# A nanobody against a fungal Orf172 domain protein

The starting design was a 117-residue nanobody, modelled with its CDR3 loop on a hydrophobic patch of the target and its CDR2 loop and framework alongside. The target was the bacteriophage T5 Orf172 DNA-binding domain-containing protein of *Gymnopus androsaceus* JB14. All structures and outcomes here were computed, not measured.

Target sequence: MARLRRSKAGCWARDTRRPYLKRLKAWDKAVKKFFTKRTRAGWIYIFFDGFFDGNAIFKLGKTNNLFRRIQEWDLYCPNPDRIWLEAFWVLNAIRTESLLHIALEELCEQRPRYICKCGIAHIEKFGFKGLLPLVTYEKRIRPLVARRVAMKLYRKRNQKQGNYWRQPES

Starting nanobody: QVQLVESGGGLVQAGGSLRLSCAASGITISSSSMAWYRQDPGKQRALVARISIRGNALYDDSVKGRFTISRDNAKNTVHLQMNSLKPEDTAVYYCNAQDFERLKKYWGQGTQVTVSS

Predicted starting complex, target first:
């Protein structure tokens, strides 16, 4: 439970999308983030978390231990509607997550904050119109995510680390 | 009615191999994320391997390099090839489907894998 991210504010809000200029500032800050030696490889994961306010809700997060994180979500915040989509290994999970959250905020129809069935308001959930969540993911979300993840590792496809999309055969 | 039926478990000596199969009916797995879980007595089910709708596989570190998950959408089956088996791999193995068409999760009844020294 304590390992899942929650909003300290606890505020319910139908839509927390920021104005364009604030998103530009956040993007610039995130691009400059971690020019230091504190780069940390890890997983970027995505799941569908049901419908809220007529929108399909998607969560994008990061972890250094994907198997433990899946267990934590499913055990401490069970949601029968939750479906795990994909996870990508990246060389700088903190920076990548930050940039993807801003990009999803720009693309989505709603960025709600609400109390989950588990009693916690989990942040960085993004609402997308459409009745077919897999189609929405494949057409709108995945191209954004895969481009950010794959483009930095394109020339390193022979390396055996850090690229889920290019991982060796198991 | 949706069913997931596991097969291919059994008793095998350490260092041996088994191939688990999961046959699905009532859903089309091409729109499902498929996984294998294991359960030890008195413990909760633990993820062993997962394969996305695109065929990308994810493995627990303890089985990486030894186990291979695969899907055959034409036959509506998912498999777990288990090589270099160890006594620690002894457990009941469950097939799991997270189906995007029905927006539901399904479990099989499990198949026992026992690895003797």
């Amino acid at each position: 439970m304590a390992r899942l991210r929650r909003s300290k504010a606890g505020c319910w809000a139908r839509d927390t999308r920021r104005p364009y200029l604030k998103r530009l500032k956040a993007w610039d800050k995130a691009v400059k983030k971690f020019f230091t030696k504190r780069t940390r490889a890890g997983w970027i994961y995505i799941f569908f978390d049901g419908f809220f306010d007529g929108n399909a809700i998607f969560k994008l997060g990061k972890t250094n231990n994907l198997f433990r994180r899946i267990q934590e979500w499913d055990l401490y915040c069970p949601n029968p509607d939750r479906i795990w989509l994909e996870a990508f290994w990246v060389l700088n999970a903190i920076r990548t997550e930050s940039l993807l959250h801003i990009a999803l905020e720009e693309l989505c129809e709603q960025r709600p904050r609400y109390i989950c069935k588990c009693g916690i308001a989990h942040i960085e959930k993004f609402g997308f119109k459409g009745l077919l969540p897999l189609v929405t993911y494949e057409k709108r979300i995945r191209p954004l995510v895969a481009r950010r993840v794959a483009m930095k590792l394109y020339r390193k496809r022979n390396q055996k680390q850090g690229n889920y999309w290019r991982q060796p055969e198991s | 009615q949706v069913q997931l039926v596991e097969s291919g478990g059994g008793l095998v000596q350490a260092g041996g191999s088994l191939r688990l199969s999961c046959a699905a009916s009532g859903i089309t797995i091409s729109s499902s994320s498929m996984a294998w879980y294991r359960q030890d007595p008195g413990k909760q089910r633990a993820l062993v391997a997962r394969i996305s709708i695109r065929g990308n596989a994810l493995y627990d570190d303890s089985v990486k390099g030894r186990f291979t998950i695969s899907r055959d959408n034409a036959k509506n089956t998912v498999h777990l090839q288990m090589n270099s088996l160890k006594p620690e791999d002894t457990a009941v193995y469950y097939c799991n489907a997270q189906d995007f068409e029905r927006l539901k999760k399904y479990w099989g009844q499990g198949t026992q894998v026992t690895v003797s020294s």

Numbering runs sequentially along each chain, without an antibody scheme. Binder Phe100 lay among target Phe48, Ile83, Leu85 and Leu134, while binder Gln98 hydrogen-bonded to the backbone of target Trp84. Binder Leu47, Leu58 and Asp60 rested on target Phe67, and binder Arg54 formed a salt bridge with target Glu138. All mutations below are in the binder.

## The hydrophobic patch and neighbouring backbone

The first candidate combined p.Asn56Met and p.Phe100Glu. Asn56 had hydrogen-bonded to target Glu86 and touched target Trp165, while Phe100 had covered the patch. Predicted binding was weaker, so the starting design was kept. No reliable pose emerged. A carboxylate probably suited the nonpolar patch poorly, although either mutation could have contributed.

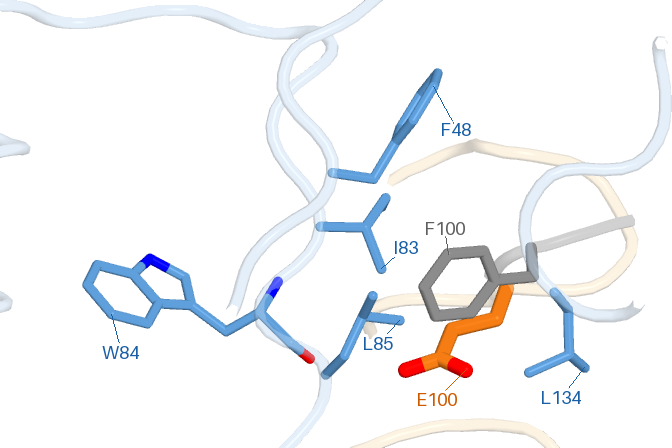
The p.Phe100Glu site, with the old side chain gray, the new one orange, and target residues including Phe48, Ile83 and Leu134 blue. These views use one predicted model apiece and draw its polar contacts as dashes; only those that persist from model to model count as bonds in the text.

The next candidate paired p.Ser33Thr in CDR1 with p.Lys105Asn in CDR3. Ser33 had only grazed target Trp84, and Lys105 had hydrogen-bonded to the backbone of target Asn79 and Arg82. The pair ranked far higher and became the best design so far. Thr33 now bonded to the target backbone at Trp84, and Asn105 at Pro80 and Arg82, while binder Leu103 gained contact with target Phe48. Short polar side chains may have matched this backbone with little loss of flexibility, but neither mutation was tested alone.

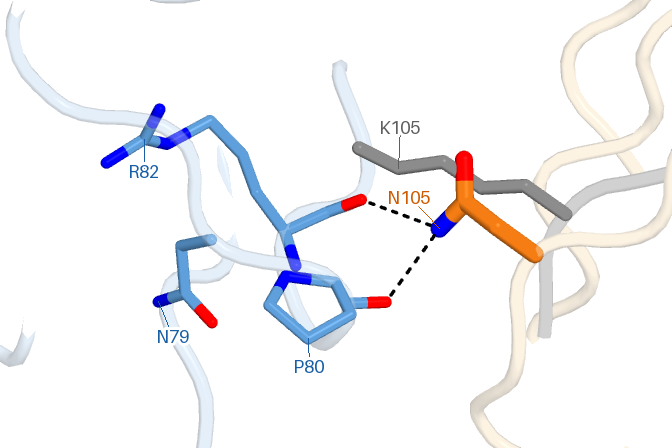
The p.Lys105Asn mutation beside target Asn79, Pro80 and Arg82.

Another candidate carried p.Tyr59Phe and p.Leu103Glu. Tyr59 had brushed target Phe67, whereas Leu103 had nestled against target Phe48, Phe51 and Pro133. The combination was predicted to destabilize the complex greatly and was discarded. It could not be placed with confidence, plausibly because it brought a charge to an aromatic surface.

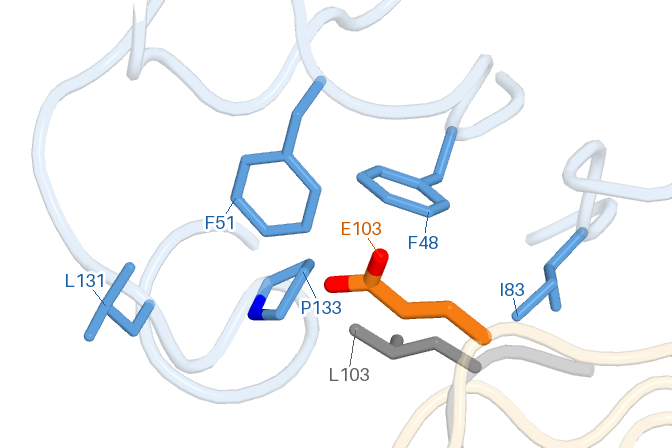
The p.Leu103Glu variant laid onto the earlier pose, near target Phe48, Phe51 and Pro133.

The mutations p.Asn56Tyr and p.Leu103Gln replaced that same leucine along with Asn56, by then only just touching target Glu86. This candidate ranked far below the best design so far. Again the pose was uncertain. Since glutamine is neutral, polarity alone might have been unwelcome at position 103, though the bulky Tyr56 could also have interfered.

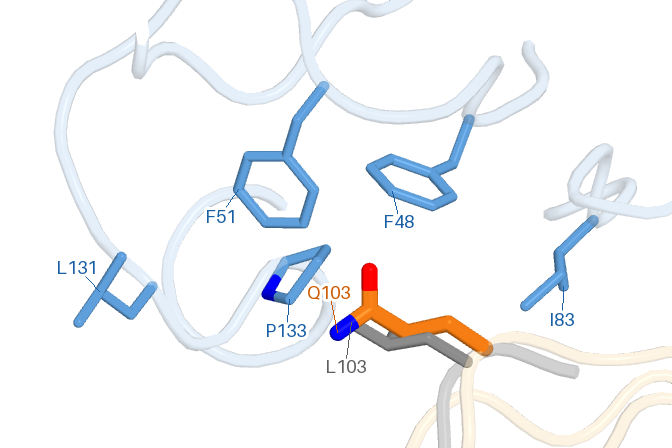
Target Phe48, Phe51 and Pro133 around p.Leu103Gln.

## The rim and the target loop

In CDR1, p.Ser31Thr altered a residue that had scarcely reached target Leu134. Predicted binding was stronger, and the mutation was carried forward. Thr31 packed against that leucine, suggesting that its extra methyl group extended the nonpolar contact.

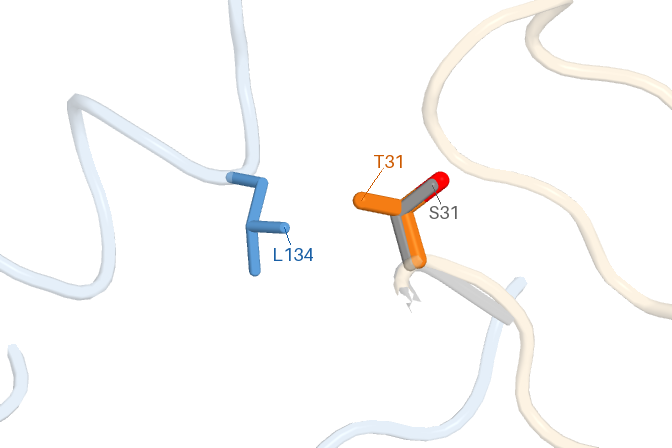
The p.Ser31Thr mutation next to target Leu134.

With p.Asn105Leu, a hydrocarbon replaced the amide that had bonded to the backbone of target Pro80 and Arg82. The change was predicted to diminish binding sharply, so Asn105 stayed. No dependable pose was found. Leucine resembles asparagine in shape, but its side chain cannot form hydrogen bonds, which this loop apparently required.

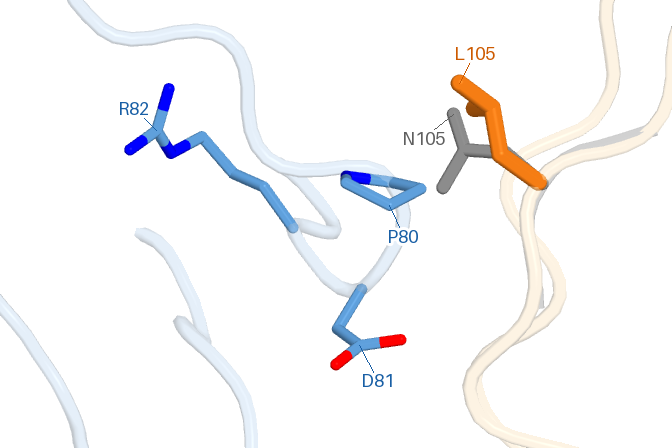
The p.Asn105Leu variant superimposed on the earlier pose, with target Pro80, Asp81 and Arg82.

## CDR2 and the centre of CDR3

The mutation p.Tyr59Trp enlarged a ring in marginal contact with target Phe67. The ranking was about the same, and tyrosine was retained. Tryptophan made equally little contact, so its added surface probably went unused.

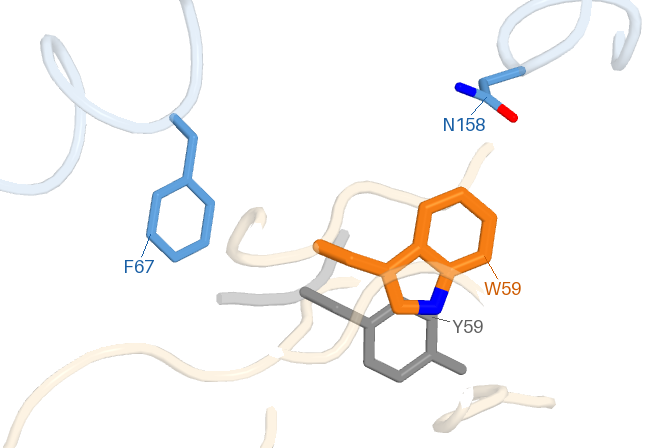
The p.Tyr59Trp site with target Phe67 and Asn158.

Next, p.Phe100Tyr added a hydroxyl to the ring seated among target Phe48, Ile83, Leu85, Pro133 and Leu134. Predicted binding was much weaker than for the best design so far. In a shifted pose, Tyr100 kept target Ile83 and Leu134 and bonded to the backbone of target Trp84. Binder Thr33 lost its own bond there, and binder Thr31 and Ile53 left target Leu134. The hydroxyl's need for space and a polar partner may have displaced the nanobody.

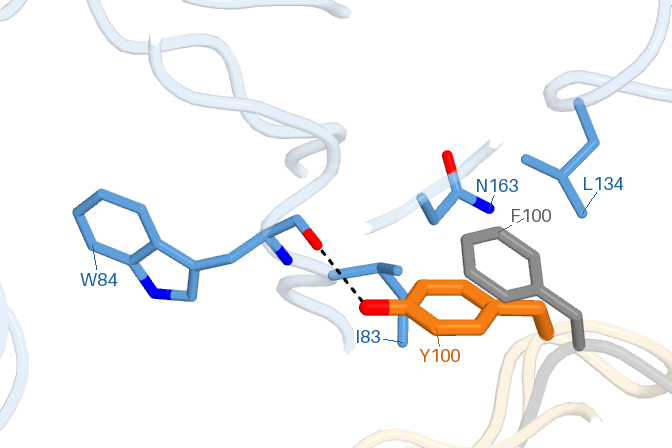
The p.Phe100Tyr site near target Ile83, Trp84 and Leu134, with the old binder laid onto the new pose.

In CDR2, p.Ser52Thr changed a serine that had skimmed target Leu85. This candidate ranked lower and was set aside. Thr52 touched the leucine just as lightly, and binder Gln44 gained contact with target Leu75. These contacts did not explain the decline.

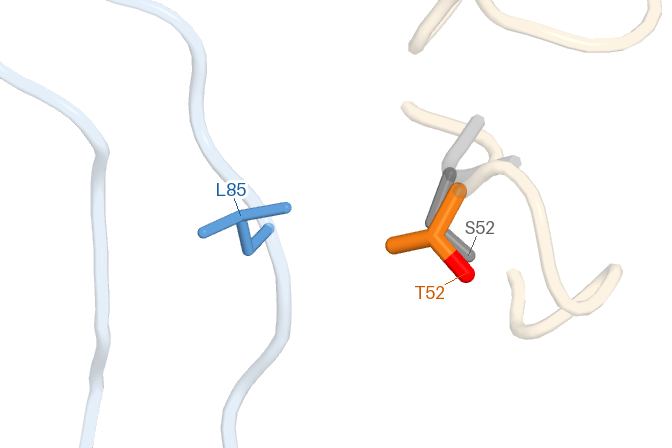
Target Leu85 beside p.Ser52Thr.

The mutation p.Phe100Val removed the ring spanning the hydrophobic patch. It was predicted to destabilize the complex severely, and phenylalanine stayed. Val100 hardly reached the patch, and the pose moved, costing binder Thr31, Thr33 and Ile53 their contacts. Binder Leu47 and Asp60 gained hydrogen bonds to target Gln71, and binder Leu103 met target Ile83. Those gains apparently could not offset a side chain too small for the site.

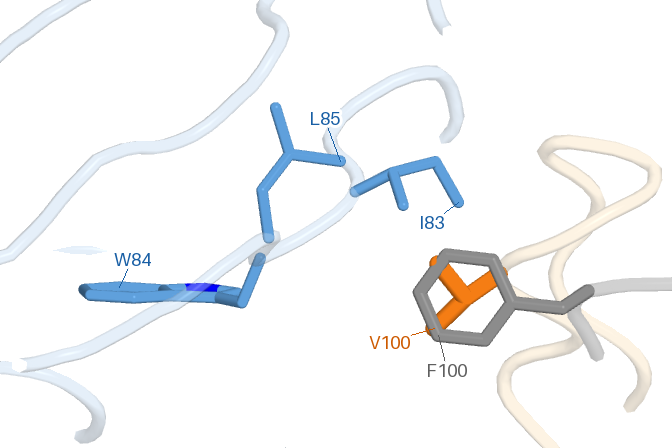
The p.Phe100Val site with target Ile83, Trp84 and Leu85, the old binder overlaid on the new pose.

One position earlier, p.Asp99Ser replaced an aspartate lightly touching target Ile83. This was predicted to boost binding, and the candidate became the best design so far. Ser99 made similarly faint contact, leaving the gain unexplained, although removing a charge beside the nonpolar patch may have helped.

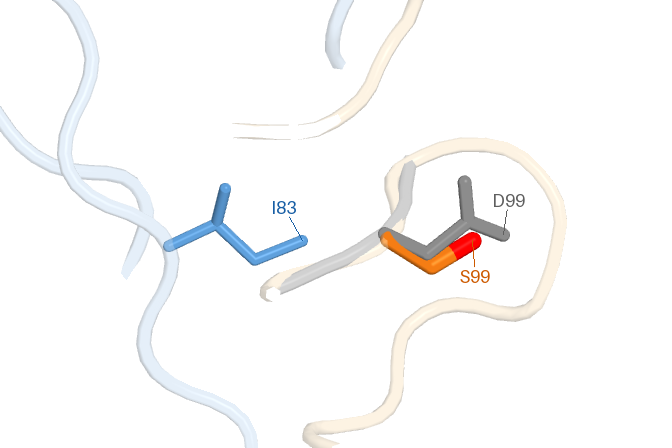
The p.Asp99Ser mutation near target Ile83.

## Around target Trp84 and Leu134

A further candidate joined p.Thr33Val with p.Ile53Lys. Thr33 had bonded to the backbone of target Trp84, and Ile53 had leaned on target Leu134. Predicted binding was weaker, and neither mutation was kept. The pose shifted, and neither new residue held a steady contact. Binder Tyr37, Leu47 and Gln98 gained contacts, but binder Thr31 lost its packing and binder Arg54 its salt bridges to target Glu86 and Glu138. The missing hydroxyl, the added charge or both could have been responsible.

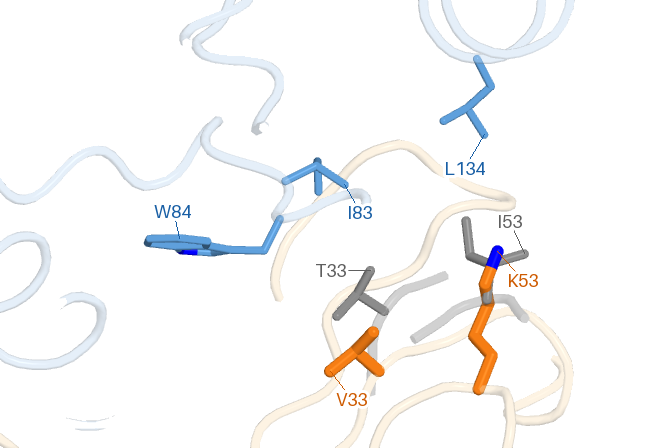
The p.Ile53Lys and p.Thr33Val mutations with target Ile83, Trp84 and Leu134.

Then came p.Arg50Pro with p.Ser99Tyr. Arg50 had lain against target Trp84, while Ser99 had grazed target Ile83. The pair ranked below the best design so far. Pro50 met target Phe67 and Trp165 in an altered pose, and Tyr99 found no lasting partner. Binder Ile53 left target Leu134, and binder Arg54 left target Glu86 and Arg142. Proline's rigidity or tyrosine's bulk might have disturbed the fit.

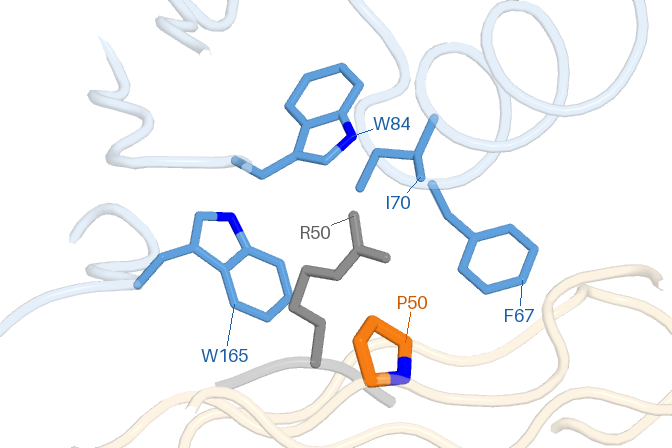
The p.Arg50Pro site among target Phe67, Ile70, Trp84 and Trp165.

## Nonpolar contacts of CDR3 and CDR2

The mutations p.Phe100Leu and p.Lys104Ile replaced the ring on the patch and a lysine at the fringe of target Pro80. Together they were predicted to diminish binding greatly and were dropped. Leu100 retained only target Leu85 and Leu134, and Ile104 brushed target Ile83. As the pose moved, binder Ile53 lost target Leu134 and binder Leu58 lost target Phe67. Hydrophobicity without the ring's shape seemed insufficient, though Ile104 may have shared the blame.

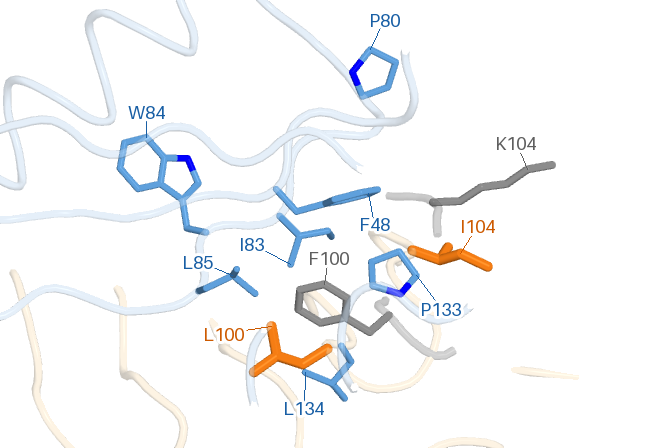
The p.Phe100Leu and p.Lys104Ile mutations with target residues including Pro80, Ile83, Leu85 and Leu134.

With p.Leu103Tyr, an aromatic residue replaced the leucine against target Phe48, Phe51 and Pro133. The candidate ranked far lower, so leucine remained. Tyr103 kept the same partners, and binder Asn105 even gained a backbone-to-backbone bond with target Pro80. The contacts offered no explanation, though tyrosine's size or hydroxyl may have fitted poorly.

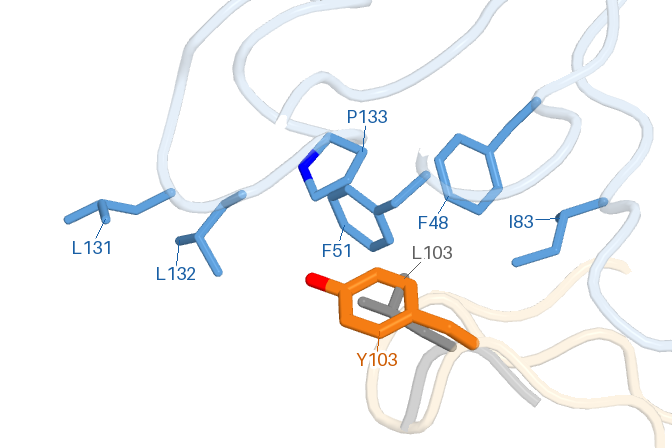
The p.Leu103Tyr site beside target Phe48, Phe51 and Pro133.

In CDR2, p.Ile53Val and p.Asn56Ala shortened side chains that had, respectively, packed against target Leu134 and skimmed target Glu86. Predicted binding was essentially unchanged, and the pair was not adopted. Neither new residue kept a steady contact, suggesting that the original contacts contributed little.

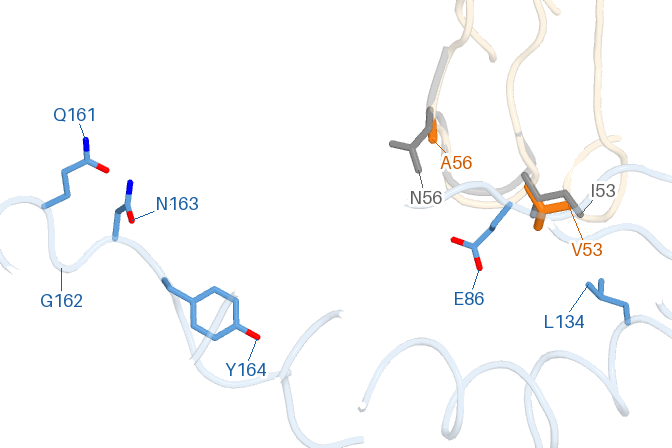
The p.Asn56Ala and p.Ile53Val mutations with target residues including Glu86 and Leu134.

## The interface as a whole

The best design overall carried p.Ser31Thr, p.Ser33Thr, p.Asp99Ser and p.Lys105Asn. It ranked far above the start, with a confidently predicted interface.

Final nanobody: QVQLVESGGGLVQAGGSLRLSCAASGITISTSTMAWYRQDPGKQRALVARISIRGNALYDDSVKGRFTISRDNAKNTVHLQMNSLKPEDTAVYYCNAQSFERLKNYWGQGTQVTVSS

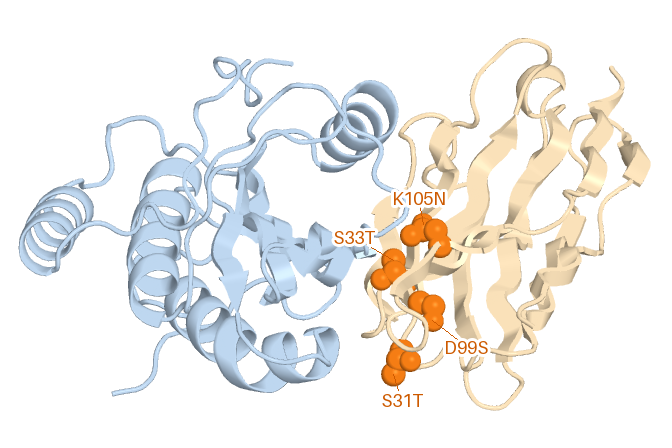
The final complex, with the target pale blue, the binder pale orange and side chains differing from the start as orange spheres.

The predictions favored a closely fitted nonpolar centre, with binder Phe100 and Leu103 covering the patch around target Phe48 and Pro133, and binder Thr31 reaching target Leu134. Beside it they favored polar side chains that bonded to the target backbone, as binder Thr33 and Asn105 did, and serine over aspartate at position 99. Other binder contacts persisted but were never tested by mutation: Gln98 on the target strand, Leu47 and Leu58 on target Phe67, and Arg54 with target Glu138.

The predictions disfavored designs with a smaller or more polar residue at binder position 100, a polar or bulkier one at 103, leucine at 105 or threonine at 52. Every candidate that shifted the pose also ranked lower, even when it gained contacts elsewhere.